Shaping a nanobody against a family 20 carbohydrate-binding module

The target comes from a gammaproteobacterial protein containing a family 20 carbohydrate-binding module, a type of domain known for binding starch.

Target sequence: ISFSCYNGYTTLGQSVYAVGSVAQLGNWAVESAVKLDPSQYPTWSATITVPAQQDVEWKCIKRDESDPTANLVWQSGSNNQFNSDNQTTTQGSF

The binder is a 124-residue nanobody, starting from this sequence: QVQLQESGGGLVQAGGSLRLSCAASGRTISDLMIGWFRQAPGKEREFVATVMIALGITVYADFVKGRFTLSRDNAKNMVYLQMNSLKPEDTAVYYCGASEKLYVPSRPEYYDYWGQGTQVTVSS

In silico complex, binder last:
């Protein structure tokens, strides 16, 4: 599944991560979130393997690369959602 | 300053149900990471379930799925743990924990405030 986070404006040493309801997304623990790739900055993206046949909830976060609780910013609003059987992409935004 | 007070523990037969309550004061539960841990004698405090109301996120430990349900009453500033299908291995002191930081729901070192605990004993 291709995850994308839009409007991921960060400072030096801060990155955008995906965190969510499955173990592959850290079970909502910010220290276990998956770092995204900034090659299309300010859109951050990565392909992440998740369980088949499952509804997944997730959010974009910003946090420092060296300290998972430093400069933490959560995506506001409702959780992003997708079903891993029906979709190849999923998106969130700051 | 956040103060937490658990209630609702007791003795129950296997297969039975209990509802634990956590009364919070000092801050609205809407601003907190607040949830439940348990500790059996000689064991470490174990994560049960937590809610981060501001984020719309509820997290359960794997062993809890389908048996325990978190709920809340914002007007009373209370969080509840409905425990069904109780087993003797659920016997423990249950603690309500809270943090003003919404970081890591499953690890007790991220919680700054704790209640005194309520004993749950499940007999066969």

The site combines the target's strand residues Leu72 and Trp74 with loops carrying Trp28, Ala29, Val30, Glu31 and Thr69. The binder reaches it with its CDR2 and CDR3 loops. Numbering runs sequentially along each chain, with no antibody scheme. All structures and binding changes here come from a model's predictions, and none is measured.

Every swap is in the binder. Each mutant is built from and compared with the parent sequence, meaning the best design so far.

In CDR3, Val104 rests against the target's Ala29 and Glu31, and Tyr110 hydrogen-bonds to Glu31. True or false: Val104Gly with Tyr110Ala would cost the binder some predicted binding?

Result: True, predicted binding is lost. The model cannot place this mutant reliably. Both swaps remove side chains that meet Glu31, and either or both could be responsible.

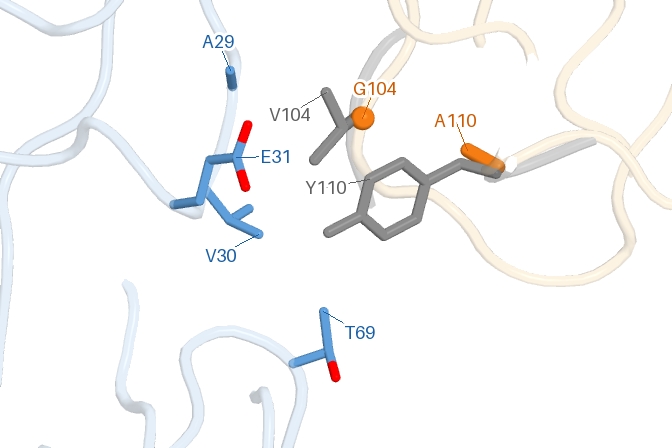
Val104Gly and Tyr110Ala overlaid on the parent's pose near target Ala29, Glu31 and Thr69, with old side chains gray, new ones orange and target residues blue. Here and below, any dashes link polar atoms that lie close in one sampled model; only those that persist from model to model count as bonds in the text.

Ile57 in CDR2 lies against the target's Trp28 and Trp74, while Arg107 in CDR3 forms a salt bridge with its Glu31. Good or bad for binding: Ile57Ser with Arg107Asn?

Result: Very bad, the model predicts. No dependable pose emerges. The mutant gives up a hydrophobic contact and a charge pair at once, so their costs cannot be separated.

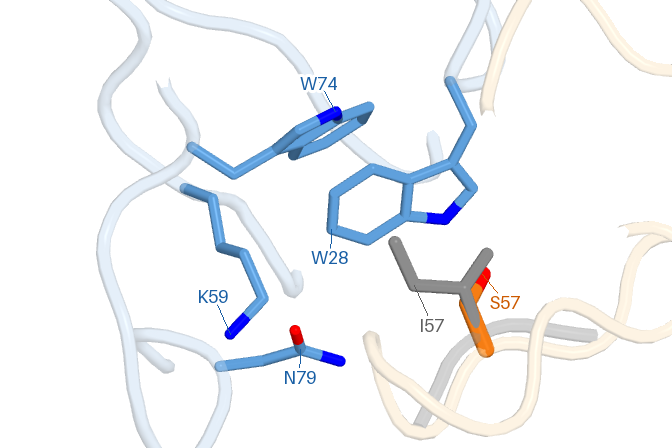
Ile57Ser overlaid on the parent's pose near target Trp28 and Trp74.

Leu102 in CDR3 hydrogen-bonds through its backbone to the target's Trp74. Would Leu102Asn likely compromise the binder's hold?

Result: Yes, the predicted hold weakens. The binder's placement becomes uncertain. Asparagine offers the same backbone groups, so the contacts do not explain the loss.

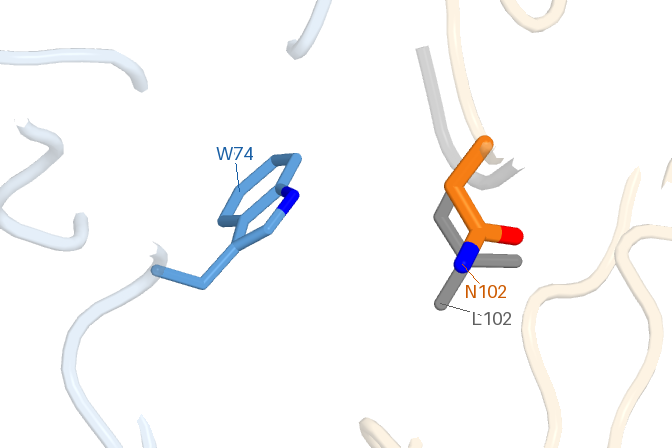
Leu102Asn overlaid on the parent's pose beside target Trp74.

Val104 sits on the target's Ala29 and Glu31, with Tyr110 hydrogen-bonded to the latter. Does Val104Phe with Tyr110Ser make the association less stable?

Result: Yes, the modelled association is much less stable. There is no trustworthy pose. Phenylalanine may crowd the target loop, and serine may be too short to reach Glu31.

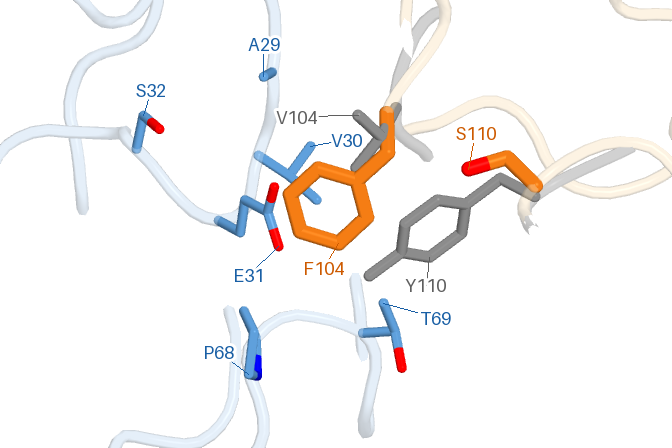
Val104Phe and Tyr110Ser overlaid on the parent's pose near target Ala29, Glu31 and Thr69.

Tyr103 in CDR3 makes a backbone-to-backbone hydrogen bond with the target's Val30, bonds to the backbone of Thr69, and leans on Thr69 and Leu72. Does Tyr103Arg reduce how well the binder holds on?

Result: Yes, the predicted hold is greatly reduced. The model settles on no clear arrangement. A charged side chain probably suits this largely nonpolar patch poorly.

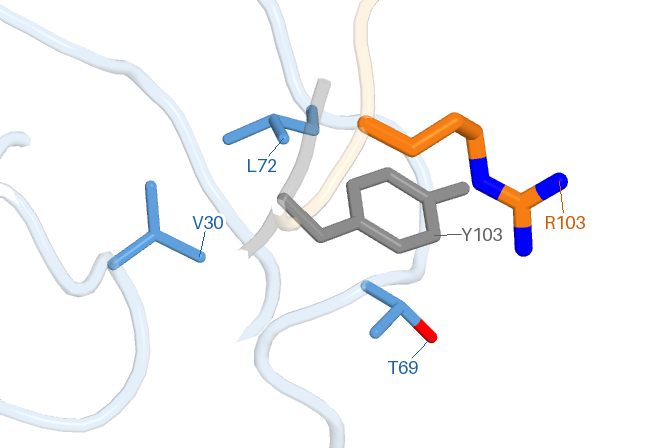
Tyr103Arg with target Val30, Thr69 and Leu72.

Take the same Tyr103, lying on the target's Thr69 and Leu72. Does Tyr103Leu sacrifice binding strength?

Result: No, predicted strength is about the same. Leucine keeps the backbone bond and contacts Val30, Thr69 and Leu72, while the binder's Tyr110 gains contact with Thr69. Nonpolar packing apparently serves without the ring or its hydroxyl. With no clear gain, the parent sequence stays.

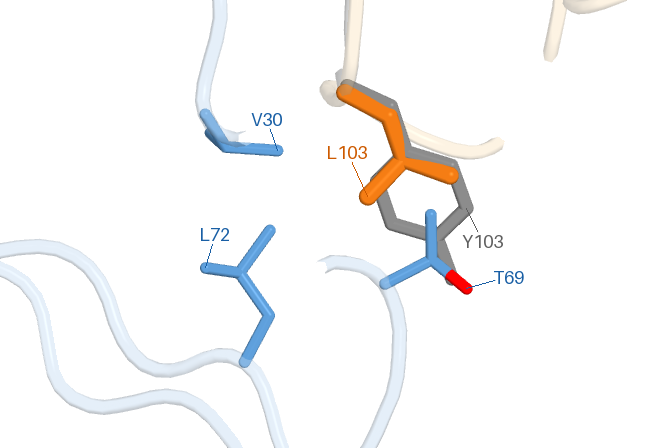
Tyr103Leu with target Val30, Thr69 and Leu72.

Leu102 has its backbone bond to the target's Trp74, and Val104 touches Ala29 and Glu31. True or false: Leu102Asn with Val104Gly would cost some predicted binding?

Result: False; predicted binding improves. Asn102 keeps the backbone bond and also packs against Trp74. Gly104 only grazes Trp28 and Ala29, and the binder's Tyr110 now rests on Glu31. Since Leu102Asn alone does worse, glycine may give the loop the room or flexibility to seat the asparagine, though Val104Gly is never tested alone. Both swaps enter the parent sequence.

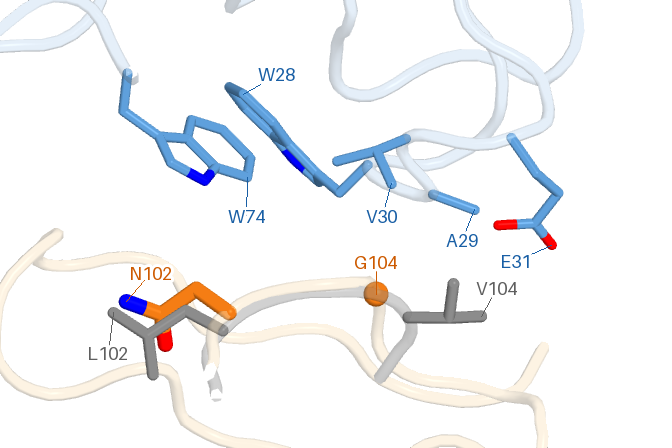
Leu102Asn and Val104Gly with target Trp28, Ala29, Glu31 and Trp74.

Met52 in CDR2 brushes the target's Trp28 and Trp74. Good or bad for binding: Met52Leu?

Result: Very bad, by prediction. Leu52 makes no consistent contact with the target. Methionine's unbranched chain may fit where a branched one cannot, but such faint contacts hardly explain so large a loss.

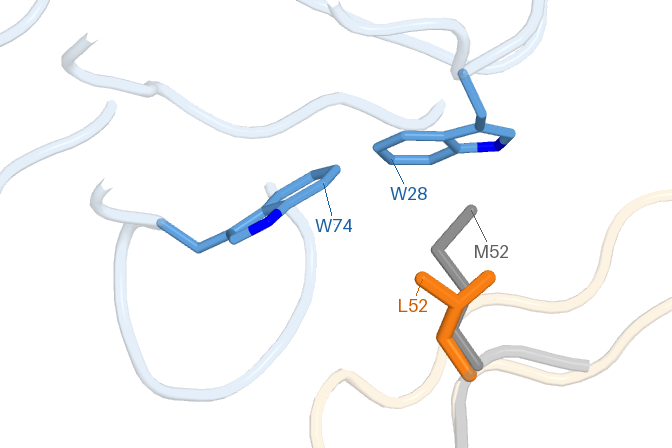
Met52Leu with target Trp28 and Trp74.

Gly104 lies in light contact with the target's Trp28 and Ala29. Would Gly104Phe likely compromise the binder's hold?

Result: Yes, the predicted hold suffers badly. The model finds no convincing placement. Both mutants with phenylalanine here fare poorly, suggesting too little room for a ring.

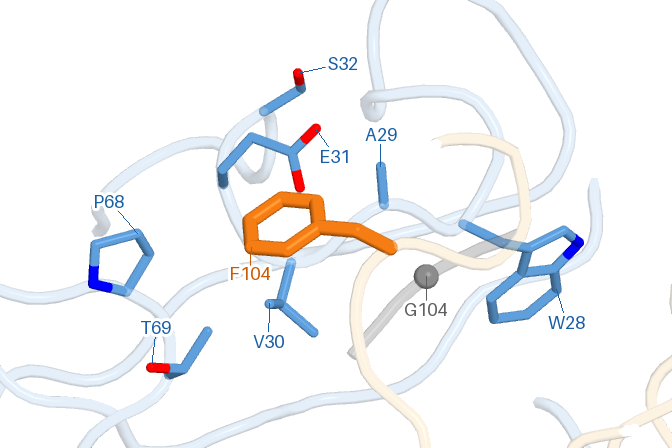
Gly104Phe overlaid on the parent's pose near target Trp28, Ala29 and Glu31.

Leu55 in CDR2 rests on the target's Trp74. Does Leu55Gly make the association less stable?

Result: Yes, computed stability falls sharply. The pose is left unresolved. Glycine likely strips hydrophobic cover from the tryptophan and may also loosen CDR2.

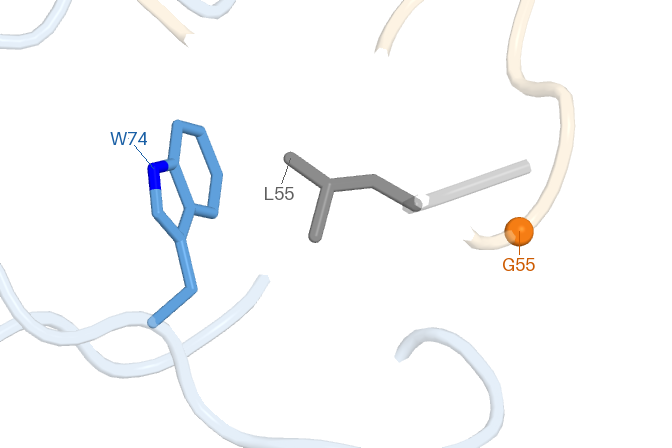
Leu55Gly overlaid on the parent's pose beside target Trp74.

In the current parent sequence, Tyr103 bonds to the target's Val30 backbone and packs against Thr69 and Leu72. Does Tyr103Arg reduce the hold in this setting?

Result: Yes, the modelled hold is reduced. Arginine touches only Thr69, losing both the Val30 bond and Leu72. It does worse in both backgrounds, consistent with a long, charged side chain being unwelcome here.

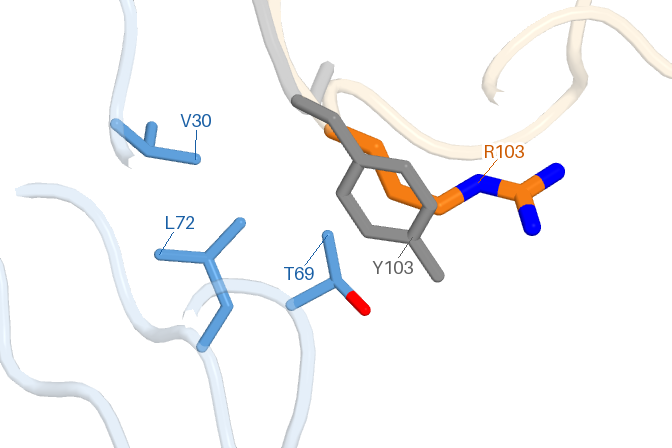
Tyr103Arg with target Val30, Thr69 and Leu72.

Pro105 in CDR3 sits against the target's Trp28 and Ala29. Does Pro105Ser sacrifice binding strength?

Result: No, predicted strength improves. Ser105 hydrogen-bonds to Glu31, and the binder's Tyr103 gains packing against Val30. Meanwhile Ile57 leaves Trp74, and Glu31 loses its salt bridge with Arg107 and its hydrogen bond with Tyr110. A small donor in a less rigid loop may be a better partner for this glutamate. The swap joins the parent sequence.

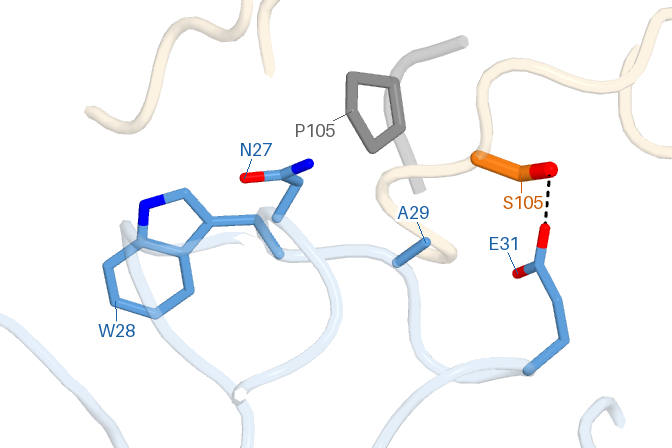
Pro105Ser with target Trp28, Ala29 and Glu31.

Tyr103 now covers the target's Val30, Thr69 and Leu72, and Tyr110 lies on Glu31 and Thr69. True or false: Tyr103Ser with Tyr110Ala would cost some predicted binding?

Result: False; predicted binding is roughly retained. Ser103 keeps only the Val30 backbone bond, and Ala110 has no lasting contact. The binder's Ile57 picks up the target's Lys59, and its Lys101 reaches Thr69, which may compensate. The parent sequence is unchanged.

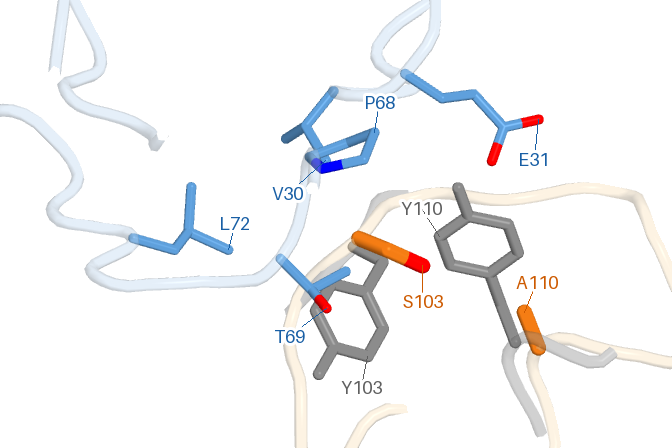
Tyr103Ser and Tyr110Ala with target Val30, Glu31, Thr69 and Leu72.

Gly104 skims the target's Asn27, Trp28 and Ala29, while Tyr110 contacts Glu31 and Thr69. Good or bad for binding: Gly104Thr with Tyr110Ala?

Result: Very bad in the model. The pose shifts, with Thr104 bonding to the Trp28 backbone and Ala110 making no steady contact. The binder's Gly56 gains a backbone bond to the target's Asn79, and Ile57 regains Trp74. However, Met52 and Asn102 lose their packing on Trp74, and Tyr103 loses its Val30 bond. The new contacts seem a poor exchange, though neither swap can be singled out.

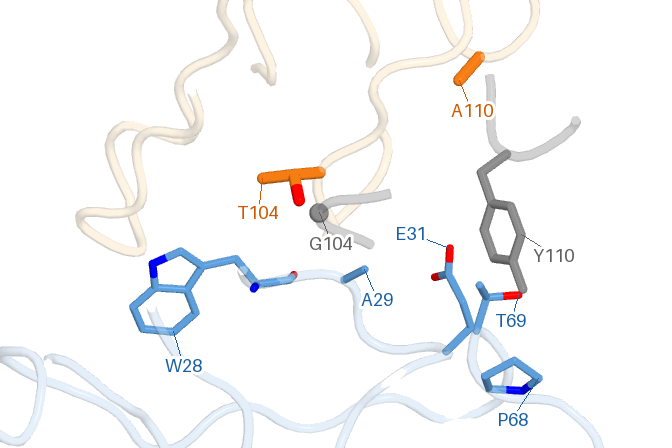
Gly104Thr and Tyr110Ala with target Trp28, Ala29, Glu31 and Thr69.

Arg107 now lies against the target's Glu31 without a salt bridge. Would Arg107Lys likely compromise the binder's hold?

Result: Unlikely; the predicted hold stays about the same. Lysine keeps the positive charge but scarcely reaches Glu31, suggesting that close packing here matters little. The parent sequence keeps arginine.

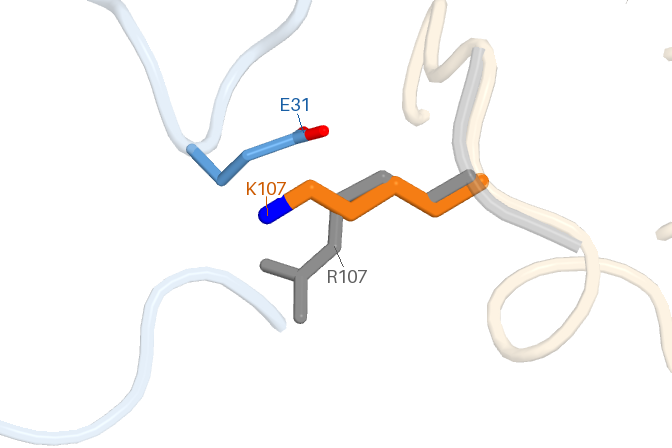
Arg107Lys with target Glu31.

Tyr110 spans the target's Glu31 and Thr69. Does Tyr110Ala by itself make the association less stable?

Result: Yes, the predicted association is far less stable. No reliable pose is found. The ring appears important while position 103 is tyrosine. The same swap is tolerated alongside Tyr103Ser, perhaps because that smaller residue lets the loop rearrange.

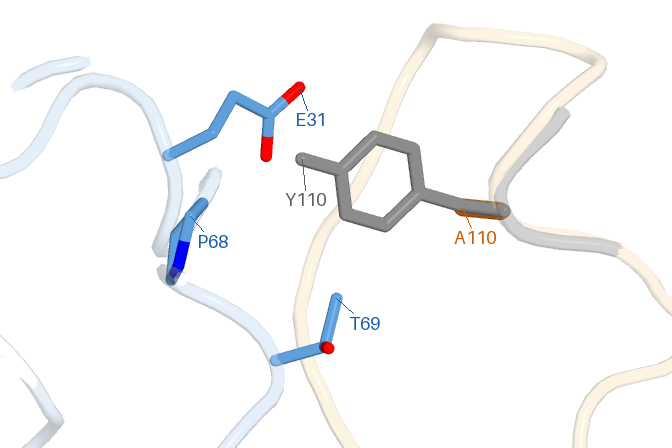
Tyr110Ala overlaid on the parent's pose near target Glu31, Pro68 and Thr69.

Tyr103 bonds to the target's Val30 backbone and packs against Val30, Thr69 and Leu72. Does Tyr103Gln reduce how well the binder holds on?

Result: Yes, the computed hold is reduced. Glutamine keeps the bond and the Val30 and Thr69 contacts but misses Leu72, and the binder's Arg107 regains its salt bridge with Glu31. A long polar side chain may fit this patch poorly. Losing Leu72 cannot be the whole story, since the mutant carrying Ser103 loses it too.

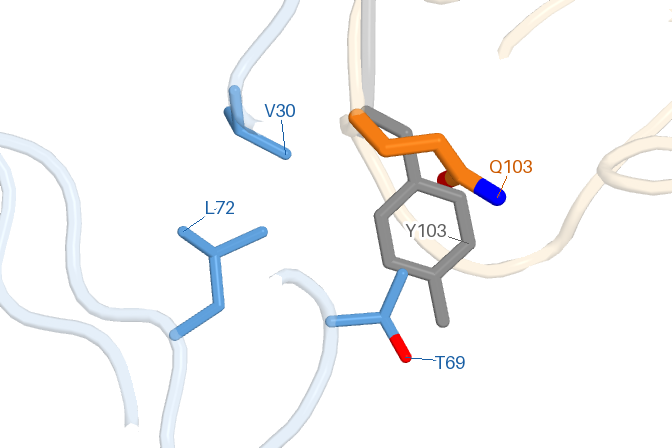
Tyr103Gln with target Val30, Thr69 and Leu72.

Return to Tyr110, resting on the target's Glu31 and Thr69. Does Tyr110Pro sacrifice binding strength?

Result: Yes, much predicted strength is sacrificed. The binder's position becomes unclear. Proline probably cannot replace the ring's contacts, and it may distort the backbone of CDR3.

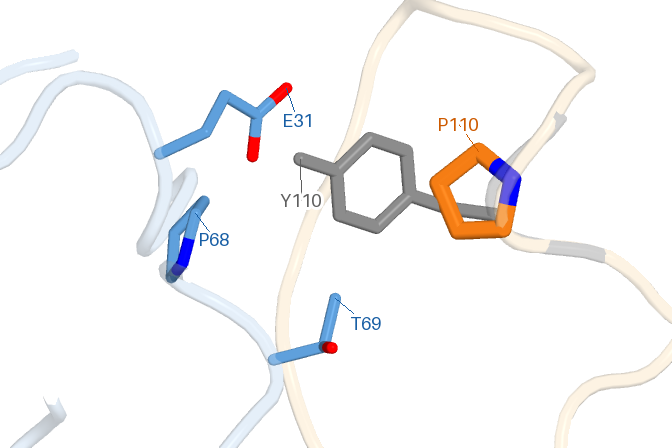
Tyr110Pro overlaid on the parent's pose near target Glu31, Pro68 and Thr69.

The binder's Ile57 packs against the target's Trp28. True or false: Ile57Arg would cost some predicted binding?

Result: True, a great deal of predicted binding is lost. The model offers no firm placement. Arginine can stack on tryptophan, but this spot seems to prefer a compact hydrophobic residue, in keeping with the earlier mutant carrying Ile57Ser.

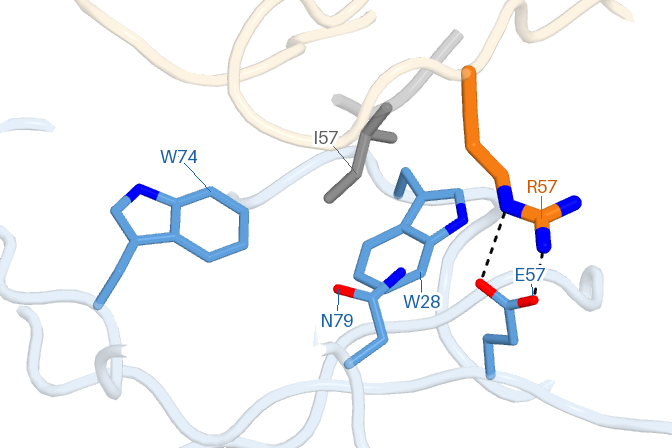
Ile57Arg overlaid on the parent's pose near target Trp28, Glu57 and Trp74.

The best design overall carries Leu102Asn, Val104Gly and Pro105Ser. Its predicted binding is far better than that of the starting design, although confidence in the modelled interface is only moderate.

Final sequence: QVQLQESGGGLVQAGGSLRLSCAASGRTISDLMIGWFRQAPGKEREFVATVMIALGITVYADFVKGRFTLSRDNAKNMVYLQMNSLKPEDTAVYYCGASEKNYGSSRPEYYDYWGQGTQVTVSS

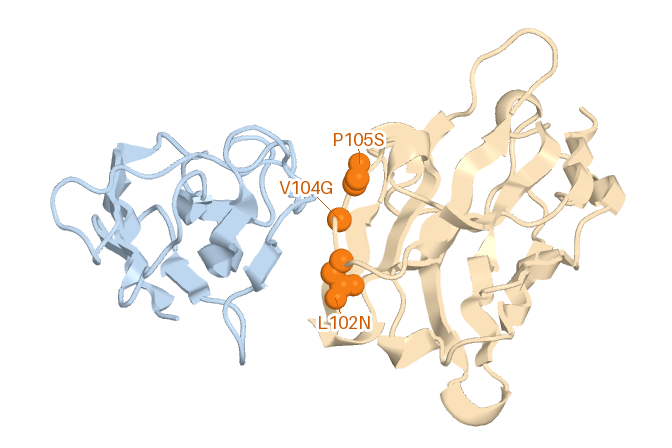
The final complex, with the target pale blue, the binder pale orange and the side chains that differ from the start as orange spheres.

The predictions favor hydrophobic cover from CDR2 over the target's two tryptophans, with Met52 and Leu55 on Trp74, and Ile57 and the unvaried Val59 on Trp28. In CDR3 they favor Asn102 against Trp74 when paired with Gly104, and a small hydrogen-bond donor, Ser105, facing the target's Glu31. Binder position 103 favors tyrosine or, as tested in the starting design, leucine, with its backbone bonded to the target's Val30. Tyr110 adds a ring across Glu31 and Thr69, while position 107 accepts arginine or lysine.

The same predictions argue against leucine at binder position 52, glycine at 55, arginine at 57, long polar or charged side chains at 103, and bulk at 104. They also discourage removing the ring at 110 while Tyr103 remains. Above all, they favor judging CDR3 swaps in combination, because a swap's effect can change with the rest of the loop.